A nanobody designed against a Collinsella plasmid stabilization protein

The target was a plasmid stabilization protein from Collinsella, or possibly one domain of it.

Target sequence: MAYRVYFANSVLDFIDEHVTSERVFERIEAYRELLESYPYLGAAYDPEYAAAQPPIPCRRLPIPDTPFTMYYAVDDEAQAVNVFYLDFSAANPRYRFRYLD

Starting nanobody sequence: QVQLVESGGGLVQAGGSLRLSCTASGRTLSDFVMAWFRQAPGKERDRVSAILAKYSLEWYHDSVKGRFTISRDNAKNTVYLQMNSLKPEDTAVYYCAARPLGRRRSSDDYDYWGQGTQVTVSS

Co-folded model of the target and the binder:
């Protein structure tokens, strides 16, 4: 069954501020659609990574051909994917997870 | 230069469903972040759901997640709010709002607003 993909308000704000090309919007939409069928597509975020601790257990998905990485949690009971963070893939990890809802 | 017109409000029993529509004129919805807000008597106006209309990237307030669905129909230049499993606390005036893409804004800083449509959920 397909999962429902939700975006945090801070992620929509990030997209509104930083995504300026239709090509990148289309890539983000394509990966939103993939997560409906393949919620575990991204790699599990290493919970021992000291430089950047996520607020919840999550998965990390660099979006191909864009400068962005998507961070999301899977809720199997609700059949939901919650995209709670989006940032530049090259961003300094020390600032990761600073813009949350 | 953008006009928004809501419809679909009404009176419904708890557990029922309604679909709100918001039709835009003047410009295409794909230029905007579209949102539904609601305001109950004596309360502040709260954002219920939002969509980056071109790509169906959707946000929901936790109180409606799983019950409400925002969507759009580009051919009709219309955004919808499908409201299922309605509760008396969903009673409010619902407003459609739009802001242009391309600038970071606060969650309630929208440029264009509809007139509002009343939703009343009886127990």
């Amino acid at each position: 069954m397909a999962y429902r993909v939700y975006f945090a308000n801070s992620v929509l704000d990030f997209i509104d501020e930083h995504v300026t090309s239709e090509r990148v919007f289309e890539r983000i939409e394509a990966y939103r659609e993939l997560l409906e069928s393949y919620p575990y597509l991204g790699a599990a975020y290493d919970p021992e990574y000291a430089a950047a601790q996520p607020p919840i257990p999550c998965r990390r998905l660099p979006i191909p051909d864009t400068p962005f990485t998507m961070y999301y949690a899977v809720d199997d009971e609700a059949q939901a994917v919650n995209v709670f963070y989006l940032d530049f893939s090259a961003a300094n990890p020390r600032y990761r997870f600073r813009y949350l809802d | 230069q953008v006009q928004l017109v809501e419809s679909g409000g009404g009176l419904v029993q708890a557990g029922g469903s309604l679909r709100l529509s918001c039709t835009a004129s003047g410009r295409t919805l794909s230029d905007f972040v579209m949102a539904w807000f609601r305001q109950a008597p004596g309360k502040e106006r709260d954002r219920v759901s939002a969509i980056l209309a071109k790509y169906s990237l959707e946000w929901y307030h936790d109180s409606v997640k799983g019950r409400f669905t925002i969507s759009r129909d580009n051919a009709k230049n219309t955004v919808y709010l499908q409201m299922n499993s309605l509760k008396p606390e969903d009673t409010a005036v619902y407003y459609c709002a739009a802001r242009p893409l391309g600038r970071r804004r606060s969650s309630d800083d929208y440029d264009y607003w509809g007139q509002g449509t009343q939703v009343t959920v009886s127990s």

The site spanned target helix residues from Asn9 to Glu29, many of them acidic or hydrophobic, and strand residues Arg4, Tyr6, Phe7 and Asn82. The binder approached with its CDR2 and CDR3 loops and part of its framework. Numbering is sequential along each chain and follows no antibody scheme.

All structures and effects reported here were computed, not measured. Each design was made from the best one so far, called the incumbent, which stayed in place unless outranked.

Design 1. The first replacement was lysine 54 to arginine, in CDR2, where the lysine packed against target Glu22 and formed a salt bridge with it. Benchmarked against the incumbent, the variant ranked lower for predicted binding. It had no reliable pose. Since the charge was conserved, arginine's larger, flatter tip may have fitted less well.

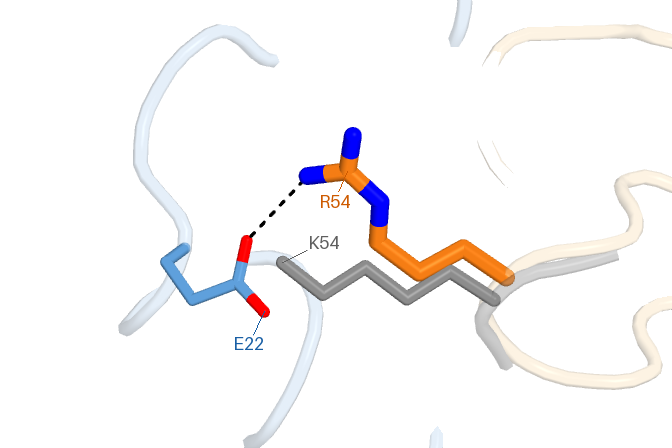
Lysine 54 to arginine beside target Glu22, with the old side chain gray, the new one orange and target residues blue. These views use one predicted model apiece and draw its polar contacts as dashes; a bond that most other predictions lack is treated as absent in the text.

Design 2. The binder was altered by leucine 57 to tyrosine (CDR2) and arginine 104 to glutamine (CDR3). Leu57 had rested on target Phe7 and Arg32, and Arg104 had paired with target Glu17. The predicted grip loosened, and the pose became uncertain. A buried hydroxyl or the lost charge could have been responsible.

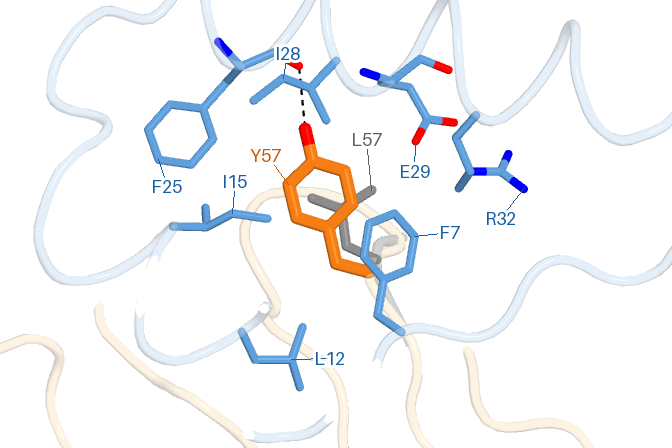
Leucine 57 to tyrosine, near target Phe7, Ile15, Phe25 and Arg32.

Design 3. Glutamate 58 to methionine (CDR2) accompanied arginine 99 to asparagine (CDR3). Glu58 made a backbone-to-backbone hydrogen bond with target Phe7, while Arg99 formed salt bridges with target Asp13 and Asp16. Modeling suggested that the binder lost affinity, and it gave no dependable complex. Neutral asparagine could not supply those salt bridges, though methionine may also have contributed.

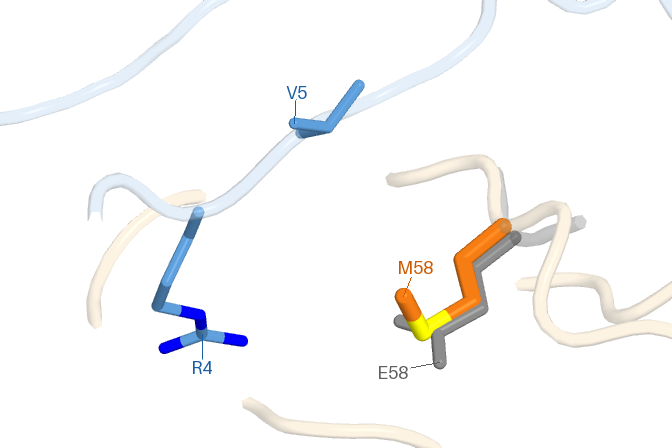
Glutamate 58 to methionine, near target Arg4 and Val5.

Design 4. Glutamate 58 to threonine, at that same backbone bond, was combined with leucine 101 to arginine in CDR3, where the leucine only grazed target Asp16. The variant ranked higher for predicted binding and became the incumbent. Thr58 kept the bond and Arg101 packed on target Phe25, although binder Arg99 lost its bridge to target Asp16. Threonine's preference for extended backbones and an extra positive charge near the acidic helices were both plausible benefits.

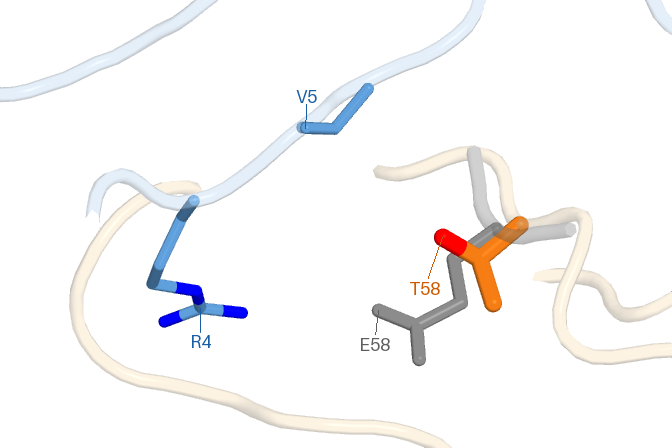
Glutamate 58 to threonine, near target Arg4 and Val5.

Design 5. The binder was altered by threonine 58 to leucine, again at the backbone link to target Phe7. Its predicted grip loosened greatly, with no trustworthy pose. A backbone bond needs no particular side chain, so the contacts did not explain this. The position may prefer polar residues to larger nonpolar ones.

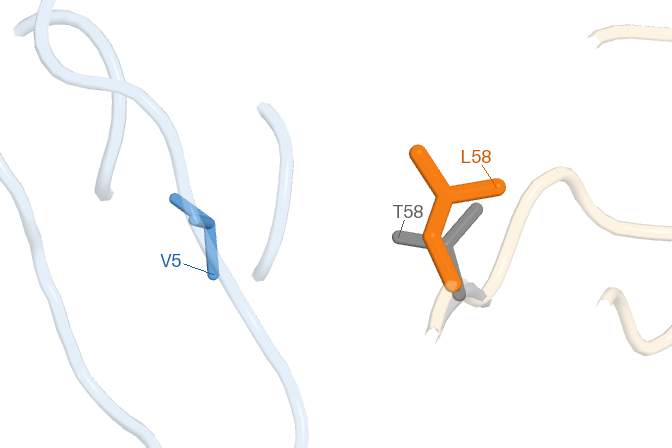
Threonine 58 to leucine, beside target Val5.

Design 6. Tyrosine 55 to phenylalanine (CDR2) was paired with arginine 101 to phenylalanine. Both original residues lay against target Phe25, and Tyr55 also against target Glu26. Modeling suggested a large loss of affinity and left the pose unresolved. Removing a hydroxyl and a positive charge together may have suited the acidic surroundings poorly.

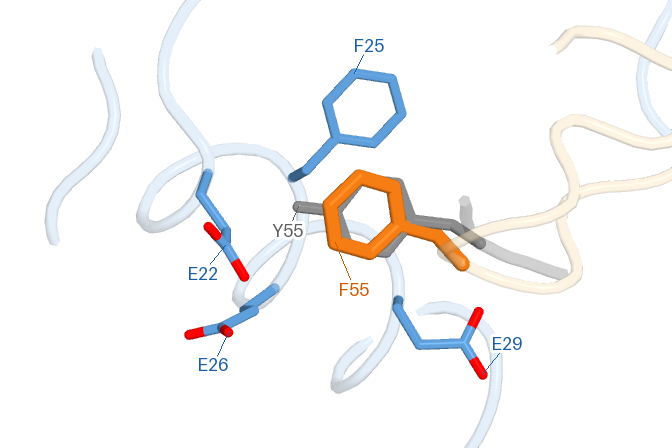
Tyrosine 55 to phenylalanine, near target Glu22, Phe25, Glu26 and Glu29.

Design 7. The replacements were leucine 57 to arginine and glycine 102 to alanine (CDR3). Leu57 touched target Phe7 and Ile15, and the Gly102 backbone hydrogen-bonded to target Asp16. Against the incumbent, the variant ranked far lower for predicted binding and could not be placed reliably. Charge in a hydrophobic patch, or a constrained CDR3 backbone, could account for this.

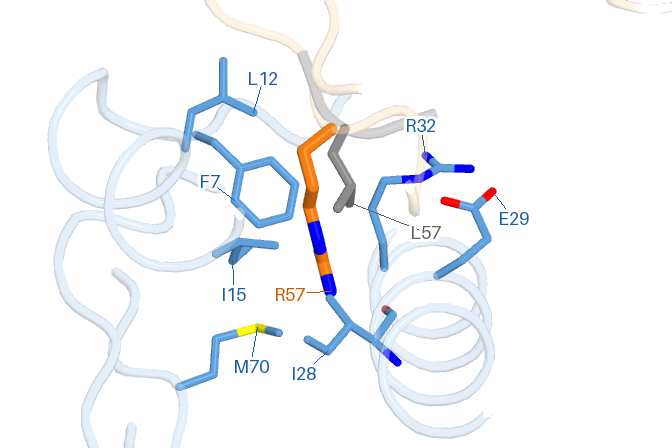
Leucine 57 to arginine, overlaid on the earlier pose near target Phe7, Leu12 and Ile15.

Design 8. The binder was altered by tyrosine 55 to aspartate, where the ring had covered target Phe25 and Glu26. Its predicted grip weakened sharply, and no credible pose emerged. Aspartate probably both gave up the ring's packing and repelled the nearby target glutamates.

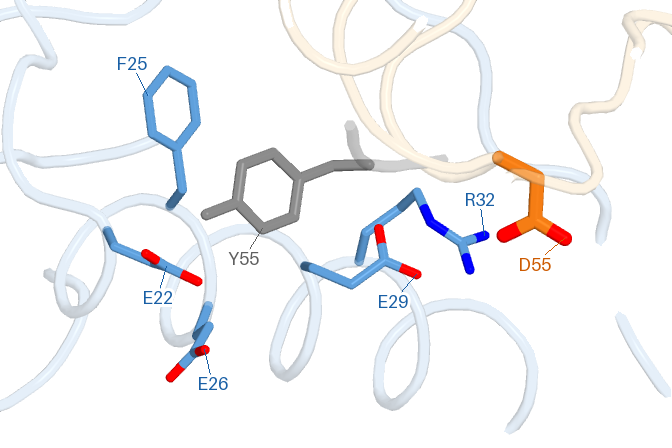
Tyrosine 55 to aspartate, overlaid on the earlier pose near target Glu22, Phe25 and Glu26.

Design 9. Leucine 57 to phenylalanine changed the side chain resting on target Phe7 and Ile15. Modeling suggested that the binder gained affinity, and this design became the incumbent. Phe57 kept both contacts and added target Phe25, Ile28 and Glu29. The larger nonpolar ring apparently filled a patch that leucine had only partly occupied.

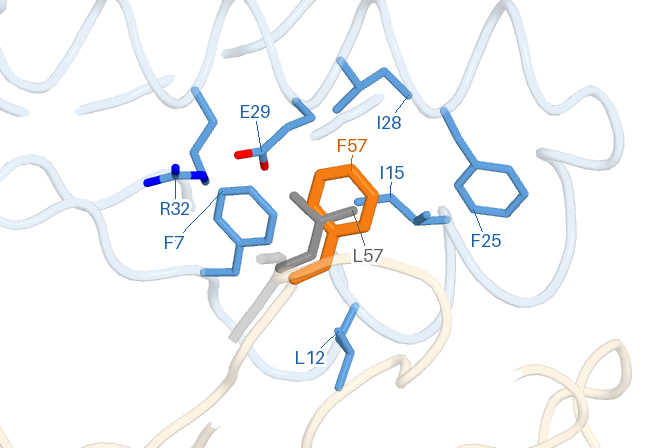
Leucine 57 to phenylalanine, among target Phe7, Ile15, Phe25, Ile28 and Glu29.

Design 10. Tyrosine 55 to phenylalanine was combined with arginine 103 to lysine (CDR3). Tyr55 now hydrogen-bonded to target Glu22 besides packing on Phe25 and Glu26, while Arg103 only brushed target Asp16. The variant ranked about level with the incumbent for predicted binding. Phe55 lay against target Phe25, Glu26 and Glu29, and Lys103 stayed peripheral. The hydroxyl seemed dispensable here, which pointed tentatively to position 101 as the problem in design 6.

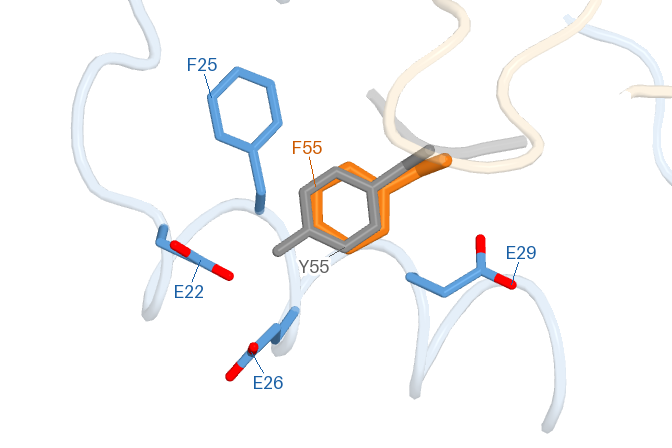
Tyrosine 55 to phenylalanine, near target Glu22, Phe25, Glu26 and Glu29.

Design 11. The binder was altered by tyrosine 55 to threonine, at the same contacts with target Glu22, Phe25 and Glu26. Its predicted grip loosened. Thr55 made no lasting contact, although binder Lys54 gained one with target Phe25. Threonine was probably too short to substitute for a ring.

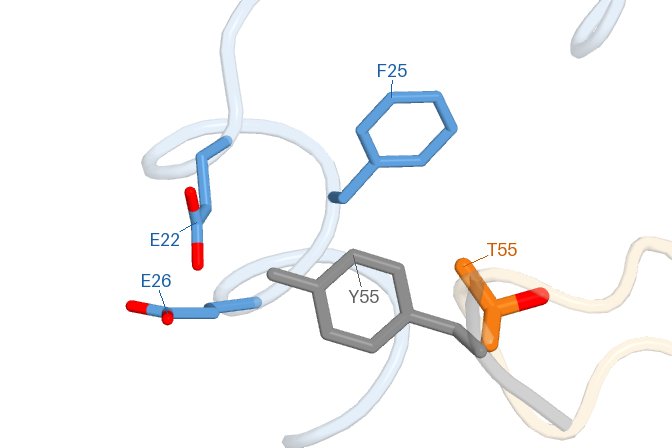
Tyrosine 55 to threonine, near target Glu22, Phe25 and Glu26.

Design 12. Serine 56 to arginine changed a CDR2 residue that scarcely reached target Glu29 and Arg32. Modeling suggested that the binder roughly retained its affinity. Arg56 formed salt bridges with target Glu29 and Glu33 but lay close to target Arg32, so attraction and repulsion may have canceled.

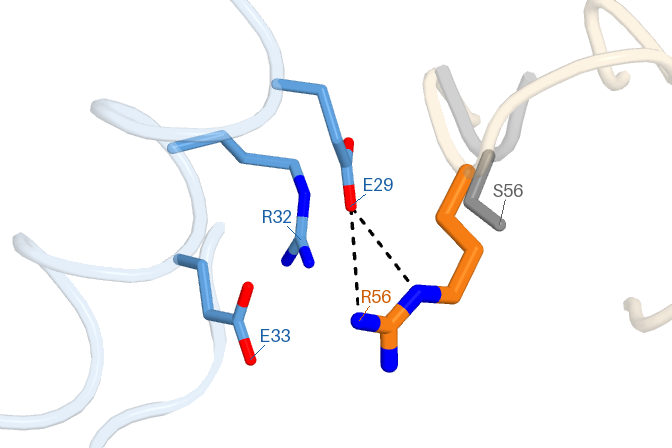
Serine 56 to arginine, near target Glu29, Arg32 and Glu33.

Design 13. Tyrosine 55 to tryptophan accompanied arginine 101 to glycine. Tyr55 contacted target Glu22, Phe25 and Glu26; Arg101 bridged to target Asp16, hydrogen-bonded to the Val19 backbone and packed on Phe25. The variant ranked below the incumbent for predicted binding. Trp55 lay on target Ser21, Glu22 and Phe25, while Gly101 hardly reached the target. Losing arginine's contacts was a likely cost, though tryptophan's effect was not isolated.

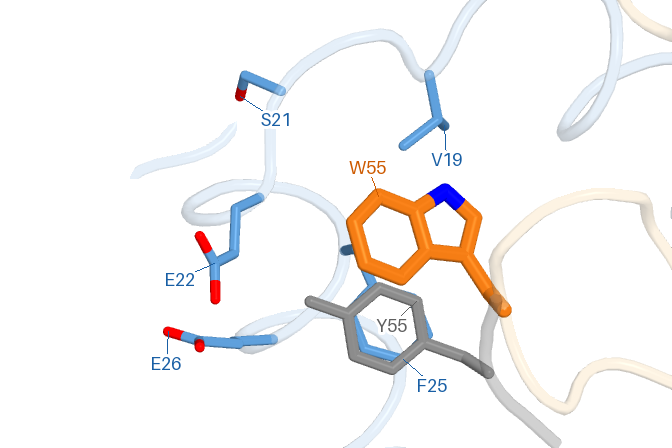
Tyrosine 55 to tryptophan, near target Ser21, Glu22 and Phe25.

Design 14. The binder was altered by glycine 102 to serine, at the backbone hydrogen bond to target Asp16. Its predicted grip loosened. The bond survived, and binder Arg99 even regained its bridge to Asp16, so the contacts offered no explanation. The loop may favor a conformation that glycine adopts most easily.

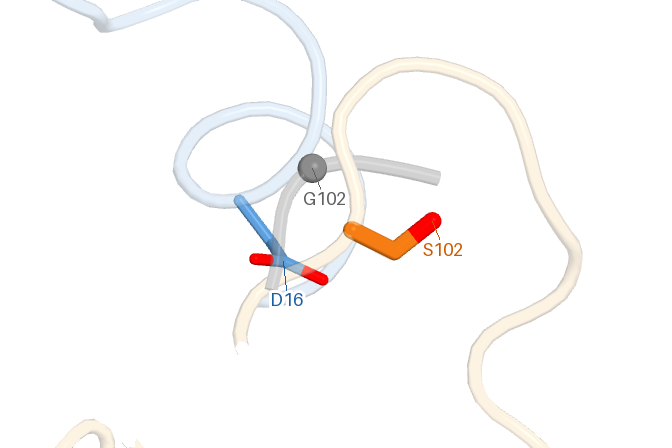
Glycine 102 to serine, beside target Asp16.

Design 15. Serine 107 to phenylalanine changed a CDR3 residue in faint contact with target Asn9. Modeling suggested essentially unchanged affinity. The ring packed on Asn9, but this small polar partner presumably offered little hydrophobic reward.

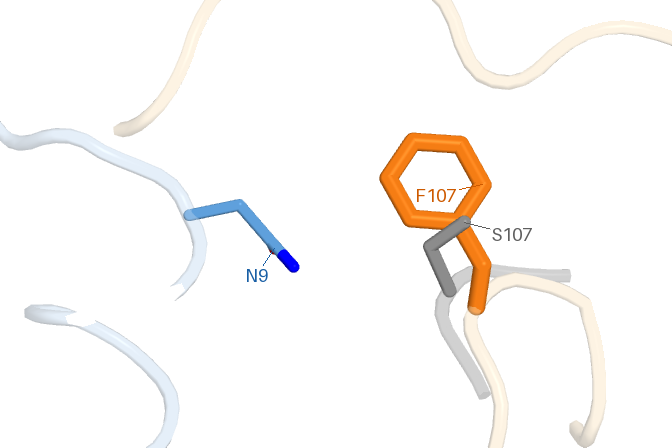
Serine 107 to phenylalanine, beside target Asn9.

Design 16. Leucine 52 to phenylalanine (CDR2) was paired with arginine 101 to lysine. Leu52 lay on target Leu12, Ile15 and Asp16, and Arg101 engaged target Asp16, Val19 and Phe25. The variant ranked about equally with the incumbent for predicted binding. Phe52 added target Phe25, Lys101 bridged to target Glu22 instead, and binder Arg99 switched from target Asp13 to Asp16. Contacts appeared to be traded without net gain.

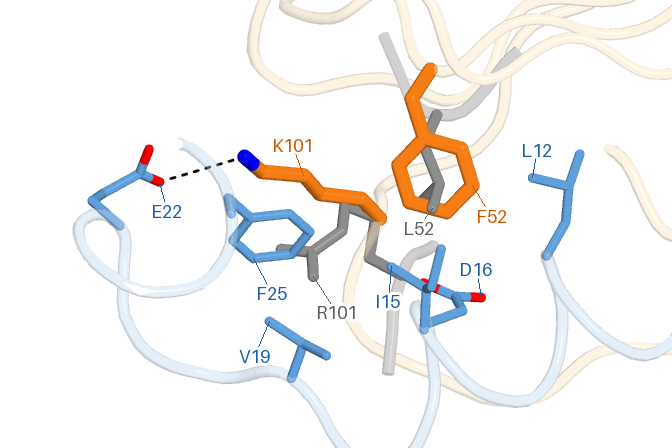
Leucine 52 to phenylalanine and arginine 101 to lysine, near target Ile15, Asp16, Glu22 and Phe25.

Design 17. The binder was altered by phenylalanine 57 to leucine and arginine 103 to histidine. Phe57 occupied the hydrophobic patch around target Phe7, while Arg103 skimmed target Asp16. The predicted grip loosened. Leu57 fell short of target Ile28 and Glu29, and His103 remained marginal. Given design 9, reduced packing at 57 was the likelier cause.

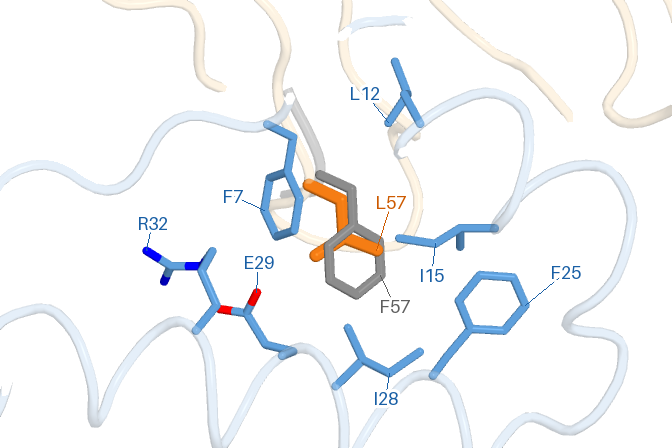
Phenylalanine 57 to leucine, among target Phe7, Ile15, Phe25, Ile28 and Glu29.

Design 18. Alanine 53 to proline and serine 56 to glycine both fell in CDR2. Ala53 had no persistent target contact, and Ser56 lightly touched target Glu29 and Arg32. Modeling suggested a gain in affinity, making this design the incumbent. Neither new residue held the target, and binder Tyr55 shifted its packing from target Glu26 to Glu22. The contacts did not explain the gain; a rigid proline and a turn-friendly glycine may together have improved the loop's shape.

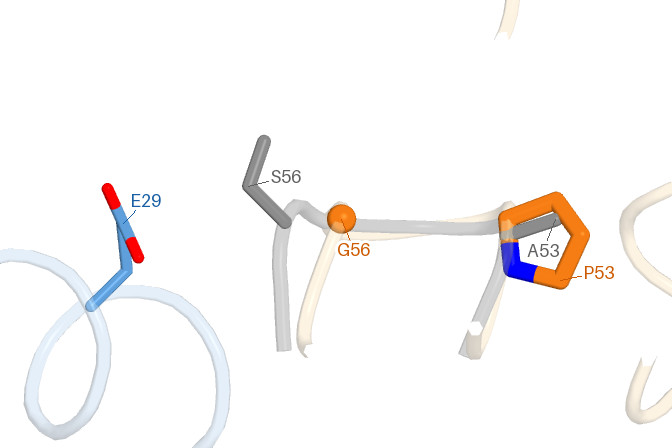
Serine 56 to glycine and alanine 53 to proline, with target Glu29.

Design 19. Tyrosine 55 to tryptophan was combined with phenylalanine 57 to arginine. Tyr55 rested on target Glu22 and Phe25, and Phe57 on target Phe7, Ile15, Phe25, Ile28 and Glu29. The variant ranked far below the incumbent for predicted binding, with no dependable pose. As in design 7, burying a charge at 57 was a plausible cause, but neither design tested it alone.

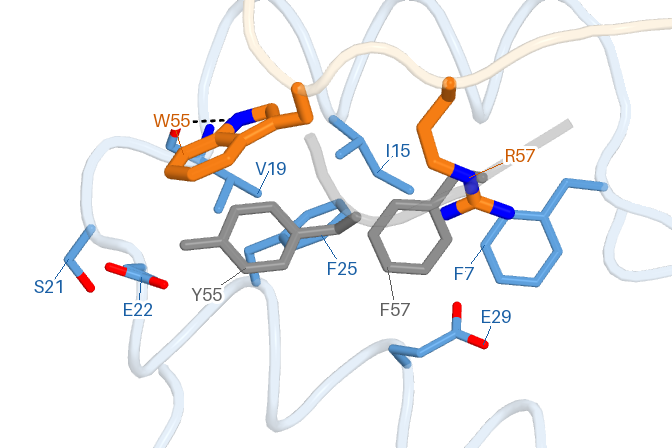
Phenylalanine 57 to arginine and tyrosine 55 to tryptophan, near target Phe7, Ile15, Glu22 and Phe25.

Design 18 was the overall best, carrying Pro53, Gly56, Phe57, Thr58 and Arg101. It ranked far above the starting nanobody for predicted binding, and its interface was modeled with confidence.

Final nanobody sequence: QVQLVESGGGLVQAGGSLRLSCTASGRTLSDFVMAWFRQAPGKERDRVSAILPKYGFTWYHDSVKGRFTISRDNAKNTVYLQMNSLKPEDTAVYYCAARPRGRRRSSDDYDYWGQGTQVTVSS

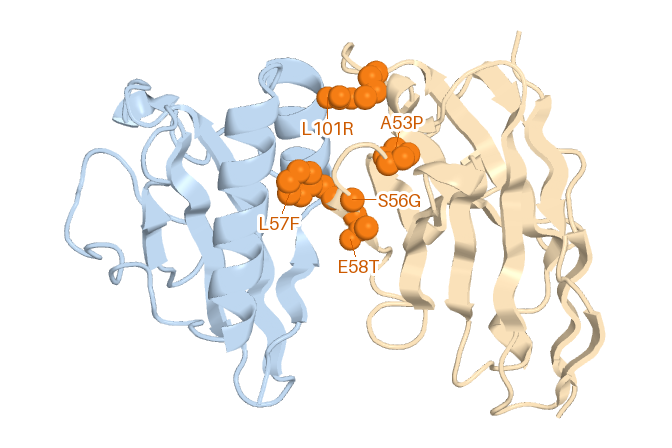
The final complex, with the target pale blue, the binder pale orange and side chains differing from the start as orange spheres.

The predictions favored a hydrophobic CDR2 beside a positively charged CDR3. In CDR2, that meant phenylalanine at 57 against target Phe7, Ile15, Phe25 and Ile28, tyrosine or phenylalanine at 55 over target Phe25, and a nonpolar residue at 52 on target Leu12 and Ile15. In CDR3, Arg99, Arg101 and Arg104 met target Asp13, Asp16 and Glu17 respectively, with glycine preferred at 102. Binder Arg47, Trp59, Tyr60, Lys65 and Gly66 completed the interface along target residues 4 to 9 but were never varied. Pro53 with Gly56, and Thr58 with Arg101, were favored as pairs.

The predictions disfavored aspartate or threonine at 55, leucine at 58, serine at 102 and arginine in place of Lys54. On evidence from combined replacements only, they also argued against arginine at 57 and against removing the positive charges at 99, 101 and 104. Extra peripheral contacts from 56 or 107 brought no predicted benefit.